The binder covered a surface of strands and flanking loops on a cupin domain-containing protein from Pseudomonadota, where exposed backbone lay among hydrophobic and polar side chains. The binder was a nanobody, and its second and third complementarity-determining loops (CDR2 and CDR3) made most of the starting interface. All structures and binding outcomes here are computed predictions, with no affinity measurements behind them.

Target sequence: MFGAGAVMAADVPADSQLVQRSADLPAVAGSAEVFTGKVQVQNLSDPLPGMPVTSAYVIFEPGARSFWHTHPVGQTLIIVEGEGRSGVYGEKVSVLRKGDVVVCPKGVKHFHGAAPDQRMVQMTITAFDEQGSNVEWMEEVTDEQYLNTEE

Starting nanobody: EVQLVESGGGLVQPGGSLRLSCAASGRPLSQFLMAWFRQAPGQEREFVAGISRTGGYILYADSVRGRFTNSRDNSKNTLYLQMNSLRAEDTAVYYCAAAEYNVGYNNKQAKFYDYWGQGTLVTVSS

Folding the sequences together gives this model.
């Protein structure tokens, strides 16, 4: 039974707002090409002209994390649940808790993920450059790199 | 689990127009970031145009900007590419492609797209 409250959502009106109900925003499995462990991604906002920004919840199971990557513009992360990890290549990994904010500037090689023993949900806010890219994916984060925390 | 079928290709003279359609089935098109790619004989697939899930953000390759219009009608589960002022170099098989999520993607790289149609041939020749 299709159509009830659903998946055929209208485009953003020119002179009004679009409300997208959370039940209509599916979470999908993150690709093993760019994530280690079990990850789900729930797309939230789309970009708009003049506001080339997207948002998503990224749900990391314990031990899961992204590969190393950079952003051509930048990224903000907000920890909304659980305990996370965020690290810059060559530095000790920061331990993150609910409410913490990470601001990652253009071109900084970093990763993020959950703690080894706790699930983590983060909200990402990421901008696209004029070429339509918001990321350059790199190599997998090793267990040694991932576990090299300040704590 | 989404099937994509392109249509609308054909033979057209330089300066002419064609409108391509990409019909989705199995899942709502509104769940996907969508793009058109094309492949000329002996060449790699190249990005043509991309469009966000709600249609609010649209990107074009420089070679087609101002001539092509990428659009979607989520109520009809269909993606469109209006191609105007066609040139011989636009001759290619055109593919629509769909991606499930927007975490860390580059809309110009084919590897970020999870589902692909079979393609429709556009030939621009006198």
């Amino acid at each position: 039974m299709f159509g009830a409250g659903a998946v055929m959502a209208a485009d953003v009106p020119a002179d009004s707002q679009l409300v997208q109900r959370s039940a209509d925003l599916p979470a999908v499995a993150g690709s093993a090409e760019v994530f280690t462990g079990k990850v789900q991604v729930q797309n939230l906002s789309d970009p708009l002209p003049g506001m080339p920004v997207t948002s998503a919840y990224v749900i990391f199971e314990p031990g899961a994390r992204s590969f190393w990557h950079t952003h051509p513009v930048g990224q903000t992360l907000i920890i909304v649940e659980g305990e996370g990890r965020s690290g810059v290549y060559g530095e000790k990994v920061s331990v993150l808790r609910k409410g913490d904010v990470v601001v990652c500037p253009k071109g900084v090689k970093h990763f993020h993920g959950a703690a080894p023993d706790q699930r983590m949900v983060q909200m990402t806010i990421t901008a696209f450059d004029e070429q339509g890219s918001n990321v350059e994916w790199m190599e997998e984060v090793t267990d040694e790199q991932y576990l090299n925390t300040e704590e | 689990e989404v099937q994509l079928v392109e249509s609308g290709g054909g033979l057209v003279q330089p300066g002419g127009s064609l409108r391509l359609s990409c019909a989705a089935s199995g899942r709502p098109l509104s769940q996907f970031l969508m793009a058109w790619f094309r492949q000329a004989p002996g060449q790699e697939r190249e990005f043509v145009a991309g469009i966000s899930r709600t249609g609010g953000y649209i990107l074009y390759a420089d070679s087609v900007r101002g001539r092509f219009t990428n659009s979607r009608d989520n109520s009809k589960n269909t993606l469109y590419l209006q191609m105007n002022s066609l040139r011989a170099e636009d001759t290619a098989v055109y593919y629509c492609a769909a991606a499930e999520y927007n975490v860390g993607y580059n809309n110009k790289q084919a590897k970020f797209y999870d589902y692909w149609g079979q393609g429709t041939l556009v030939t621009v020749s006198s």

Residues are numbered sequentially along each chain, without an antibody numbering scheme. Initially, CDR2 lay against target D46 and P47, while CDR3 reached from target V28 and N43 to the stretch from Q131 to W137. Each variant was made from the best design so far and compared with it. Target residues are labelled as such; all others belong to the binder.

S52F in CDR2 and K108N in CDR3 left predicted binding essentially unchanged. F52 gave up the serine's hydrogen bond to target D46 but extended its packing to target F128. N108 bonded to the backbone of target Q131, where the lysine had packed. Gains and losses may have balanced, and the starting design was kept.

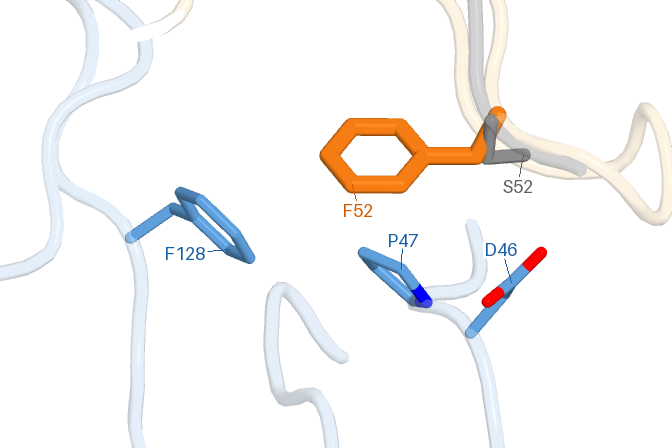
S52F beside target D46, P47 and F128, with the old side chain gray, the new one orange and target residues blue. These views use one predicted model apiece and draw its polar contacts as dashes; some don't hold up in repeat predictions, and the text doesn't count them.

With S30M in CDR1 and R53N in CDR2, predicted affinity fell. M30 only grazed target A9 and Q20. N53 kept its backbone hydrogen bond to target D46, but lost the arginine's salt bridge to that residue and its bond to the backbone of target L44. Neither mutation was tested alone, so the cost could not be assigned.

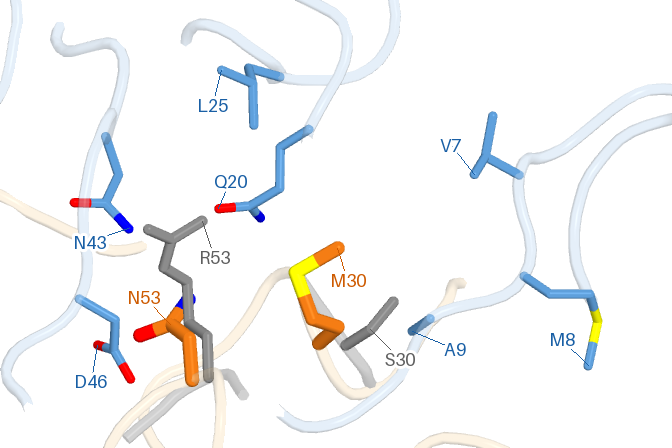
R53N and S30M with target A9, Q20 and D46.

The CDR2 pair S52L and G56Q gave a poorer predicted binder. L52 packed against target P47 and F128 but could not hydrogen-bond to target D46, and Q56 reached target D11 and P49. Neighbouring R53 lost its bonds to target L44 and D46, suggesting that the added bulk unsettled the loop.

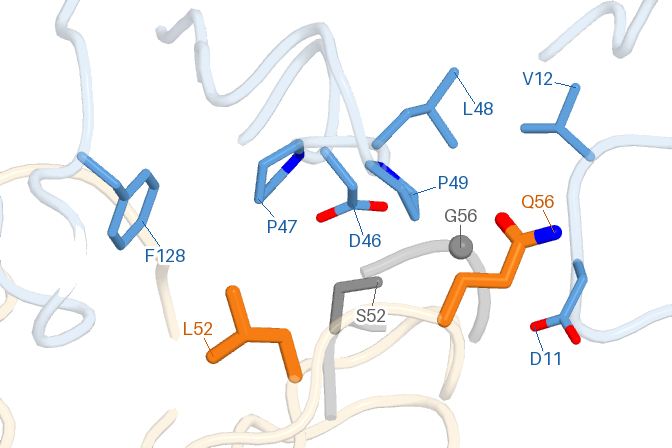
G56Q and S52L with target D11, D46, P47, P49 and F128.

T54K in CDR2 and N106I in CDR3 greatly reduced predicted binding. T54 had packed against target L18 and hydrogen-bonded to target D46, while N106 had rested on target S133. The variant could not be placed reliably on the target, so there were no new contacts from which to explain the loss.

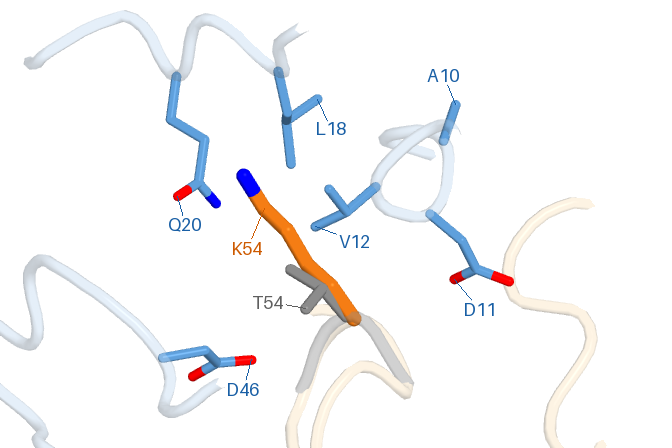
T54K laid onto the earlier design's pose, near target L18 and D46.

The modelled interaction was weaker with R53G and G56Q. Glycine retained only the backbone bond to target D46, and Q56 now lay against target V12 and L48. The binder shifted, drawing S52 off target P47 and Y57 off target P52. Both variants containing Q56 had fared worse, although each carried another mutation.

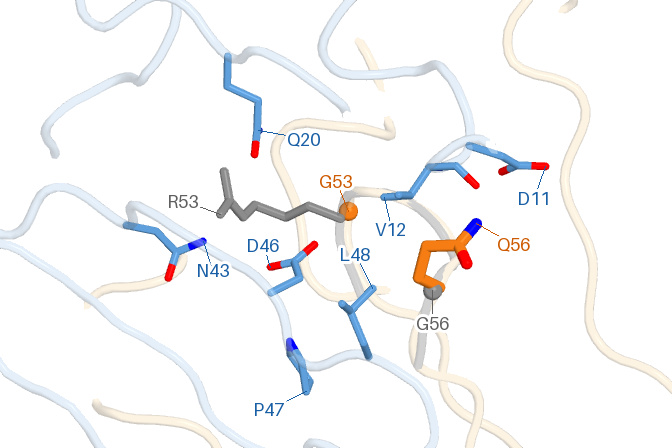
R53G and G56Q with target V12, D46 and L48.

Predicted affinity rose with E100Y, N106H, N107V and Q109E, all in CDR3, and this variant became the best design so far. Y100 still packed against target V28, a hydrophobic partner that plausibly suits a ring better than a carboxylate. H106 left target S133 to pack against target V135 and bond to its backbone. V107 preserved the backbone pairing with target G132, and position 109 remained without steady contact. The gain belonged to the set as a whole.

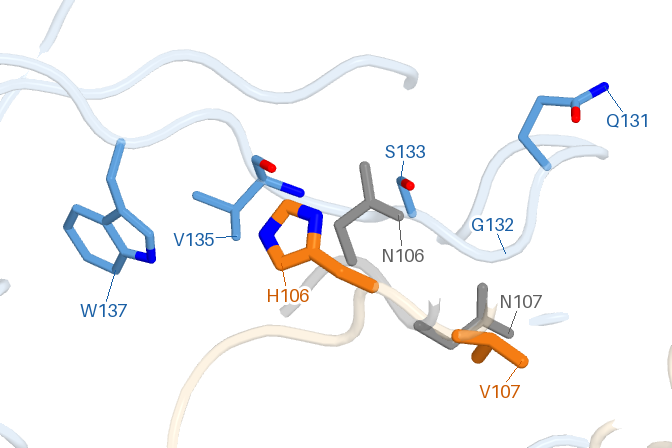
N106H and N107V with target G132, S133 and V135.

L59W in CDR2 and V103A in CDR3 improved predicted binding, and both were carried forward. Leucine had only skimmed the target loop from E130 to G132, whereas the larger tryptophan packed against target F128. A103 gave up packing on target V41 and made a backbone hydrogen bond to target W137. Either the aromatic contact or the new bond could have contributed.

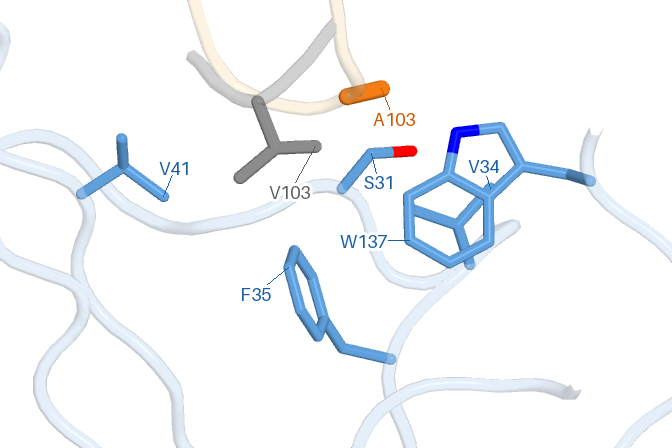
V103A with target V34, V41 and W137.

T54I, G104P, Y105W and K108R together reduced predicted binding. I54 packed more widely, adding target V12 and Q20, but lost the threonine's bond to target D46 and its backbone pairing with target D11. W105 no longer packed against target T54, F128 or N134, while R108 added a bond to target Q131. The pose shifted and A103 lost its bond to target W137, possibly because P104, itself barely in contact, constrained the loop.

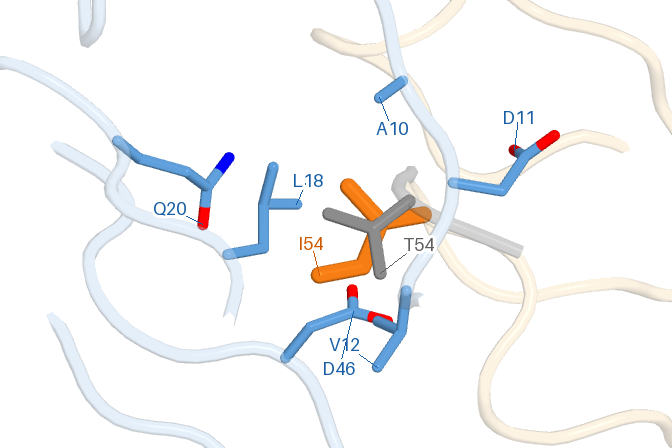
T54I with target D11, V12, L18, Q20 and D46.

Predicted affinity held about level with Y100L and A103M, which were not kept. L100 still covered target V28 but missed target P26, which the tyrosine had come to reach. M103 retained the backbone bond to target W137 and added packing against target S31, E33 and V34, showing that this position had room for a long, flexible side chain.

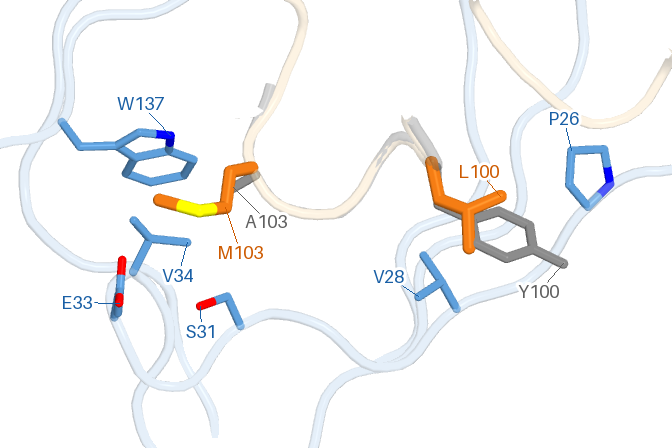
A103M and Y100L with target P26, V28, S31, E33, V34 and W137.

G56S and G104N made no appreciable difference to predicted binding. Both glycines had been at the edge of contact. S56 hydrogen-bonded to the backbone of target P47, and N104 to target W137. Such bonds may do little more than replace bonds to water, and the glycines were retained.

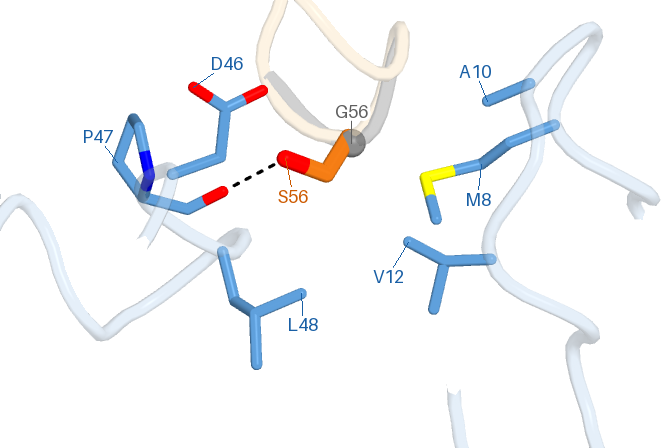
G56S with target D46, P47 and L48.

S52D and A103V made the modelled interaction far weaker. S52 had hydrogen-bonded to target D46, whereas D52 made no steady contact, as might be expected from repulsion between carboxylates. The binder moved, and R53 and T54 lost backbone bonds. V103 lost the bond to target W137, but valine had been accommodated in the starting design, making aspartate the likelier cause.

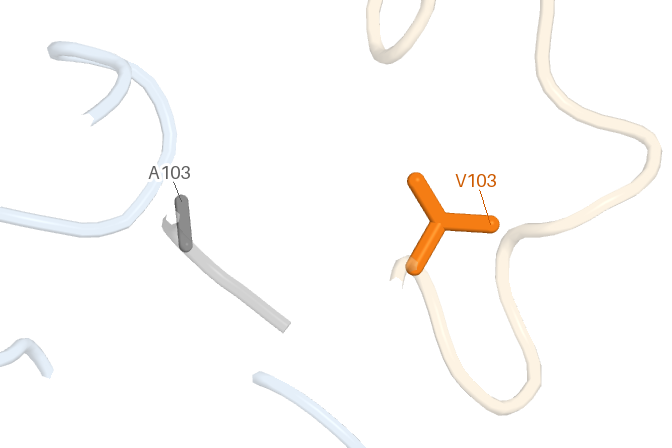
A103V, with the old binder laid onto the new pose and no target residue close enough to draw.

R53N and Y101T produced a comparable predicted binder, and the best design so far stood. N53 again lost the salt bridge to target D46 and the bond to target L44. T101 exchanged the tyrosine's packing against target V41, N43 and A56 for a hydrogen bond to target N43. The arginine was thus replaceable in this setting, unless T101 compensated for its loss.

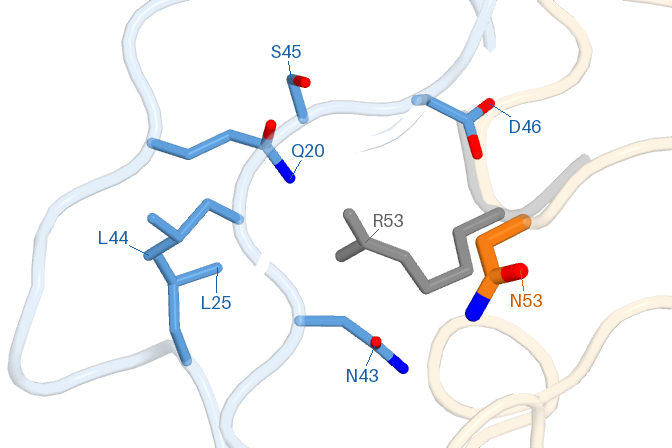
R53N with target L44, S45 and D46.

Predicted affinity fell with Y57H in CDR2 and Y105W in CDR3. The smaller, more polar H57 kept contact with target P47 and F128 but no longer covered target L48, P49 or P52. W105 preserved the tyrosine's contacts and added target P47. Lost hydrophobic coverage at position 57 was a plausible explanation, though both variants containing W105 had done worse.

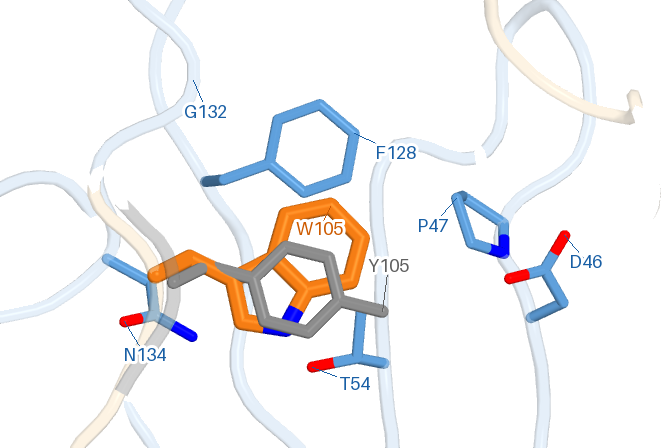
Y105W with target P47, T54, F128 and N134.

T54F and Y101G strengthened the modelled interaction and gave a new best design so far. F54 lost the threonine's side-chain bond to target D46 but packed against target D11, L18, Q20 and D46, and its backbone pairing moved from target D11 to V12. G101 gave up the tyrosine's packing, while neighbouring Y100 gained a backbone bond to target N43. R53 lost its salt bridge but bonded to the backbone of target S45, and G56 bonded to target D46. Broader packing and a more flexible CDR3 may both have helped.

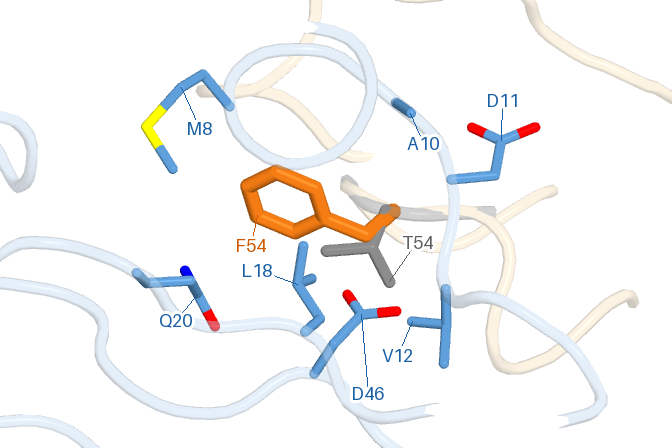
T54F with target D11, V12, L18, Q20 and D46.

The combination of S52N, F54T, N102L and A103L was a much poorer predicted binder. N52 bonded to the backbone of target P47 instead of to target D46, and the restored T54 only brushed the surface that phenylalanine had covered. L102 added packing against target V28 but lost the bond to the backbone of target A29, while L103 kept the alanine's contacts. The R53 salt bridge returned, evidently without making up for these losses.

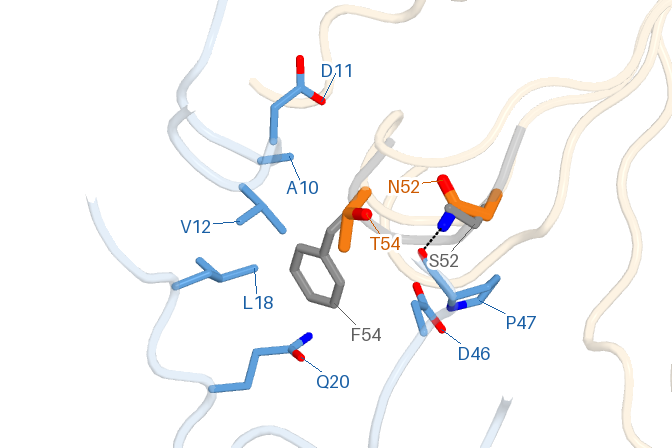
F54T and S52N with target V12, L18, Q20, D46 and P47.

Predicted binding dropped sharply with S52I, R53K, N102Y and V107N. I52 and K53 packed against target D46 without the former hydrogen bonds to target L44, S45 and D46. Y102 lost the bond to target A29 and scarcely reached target V41. The pose shifted and N107 lost the backbone pairing with target G132. Asparagine had made that pairing at the start, so this loss probably followed from the displacement.

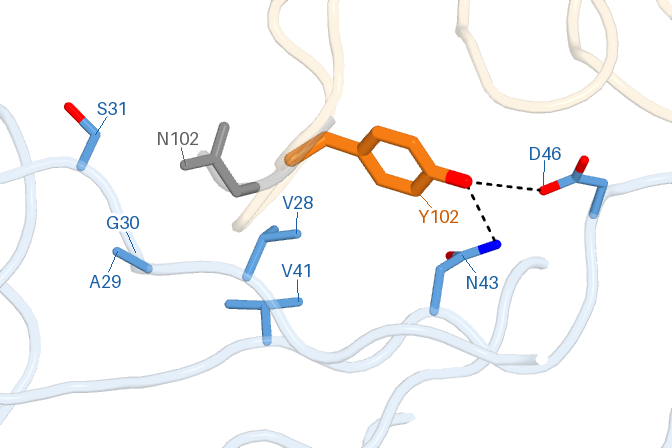
N102Y with target A29, V41 and N43.

F54P, N102G, G104L and Y105L lowered predicted affinity severely. Proline has no backbone NH to donate, and P54 lost the hydrogen bonds to target V12 and D46 along with packing against target L18. G102 lost contact with target A29 and V41, and L104 added only glancing contacts. L105 lost the tyrosine's packing and backbone pairing with target N134, though a bond to that residue remained. The binder shifted, apparently loosened at both loops.

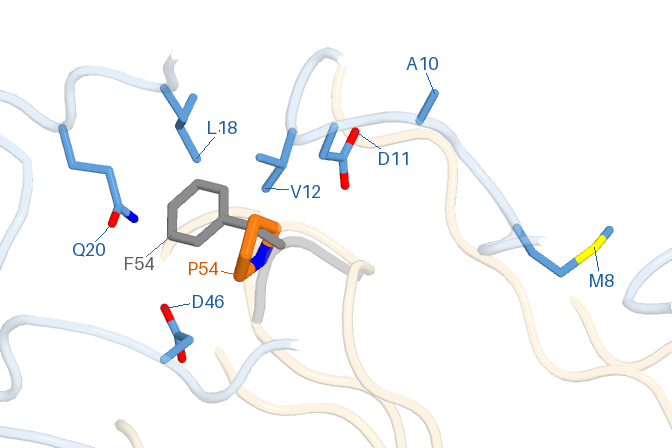
F54P with target V12, L18, Q20 and D46.

Y100T and V107P greatly weakened the modelled interaction. T100 kept its backbone bond to target N43 but lost the ring's packing against target P26, V28 and N43. P107 still rested on target G132 but, lacking an NH, no longer paired with its backbone. Either loss could have been costly.

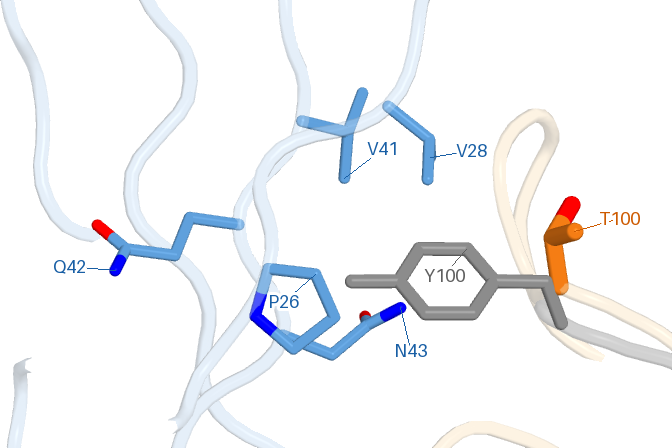
Y100T with target P26, V28 and N43.

The best design overall was the one obtained with T54F and Y101G, which also carried L59W, E100Y, V103A, N106H, N107V and Q109E. It was a far better predicted binder than the starting nanobody, and its interface was modelled with confidence.

Final nanobody: EVQLVESGGGLVQPGGSLRLSCAASGRPLSQFLMAWFRQAPGQEREFVAGISRFGGYIWYADSVRGRFTNSRDNSKNTLYLQMNSLRAEDTAVYYCAAAYGNAGYHVKEAKFYDYWGQGTLVTVSS

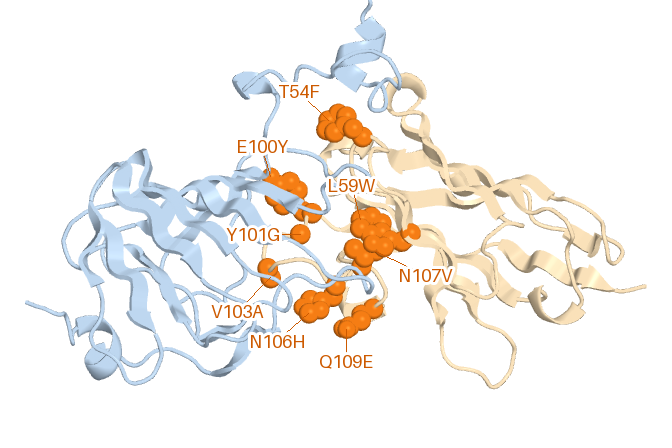
The final complex, with the target pale blue, the binder pale orange and side chains that differ from the start as orange spheres.

For this target, the predictions favor aromatic packing around a network of backbone hydrogen bonds, although mutations were always tested in groups and individual roles remain inferred. In CDR2, they favor serine at 52 to bond with target D46, phenylalanine at 54 against target L18 and Q20, tyrosine at 57 over target P47 to P52, and tryptophan at 59 against target F128. R53 bonded to the target backbone, and its salt bridge appeared dispensable. In CDR3, they favor tyrosine at 100 over target P26 and V28, asparagine at 102 to bond with target A29, tyrosine at 105 against target N134, histidine at 106 beside target V135, and a free backbone NH at 107 facing target G132. Positions 101 and 103 did not need large side chains.

The predictions argue against an acid at 52, lysine at 54, glutamine at 56, tryptophan at 105, and proline at 54, 104 or 107. They also disfavor hydrophobic or polar additions that come at the expense of the backbone bonds holding both loops to the target.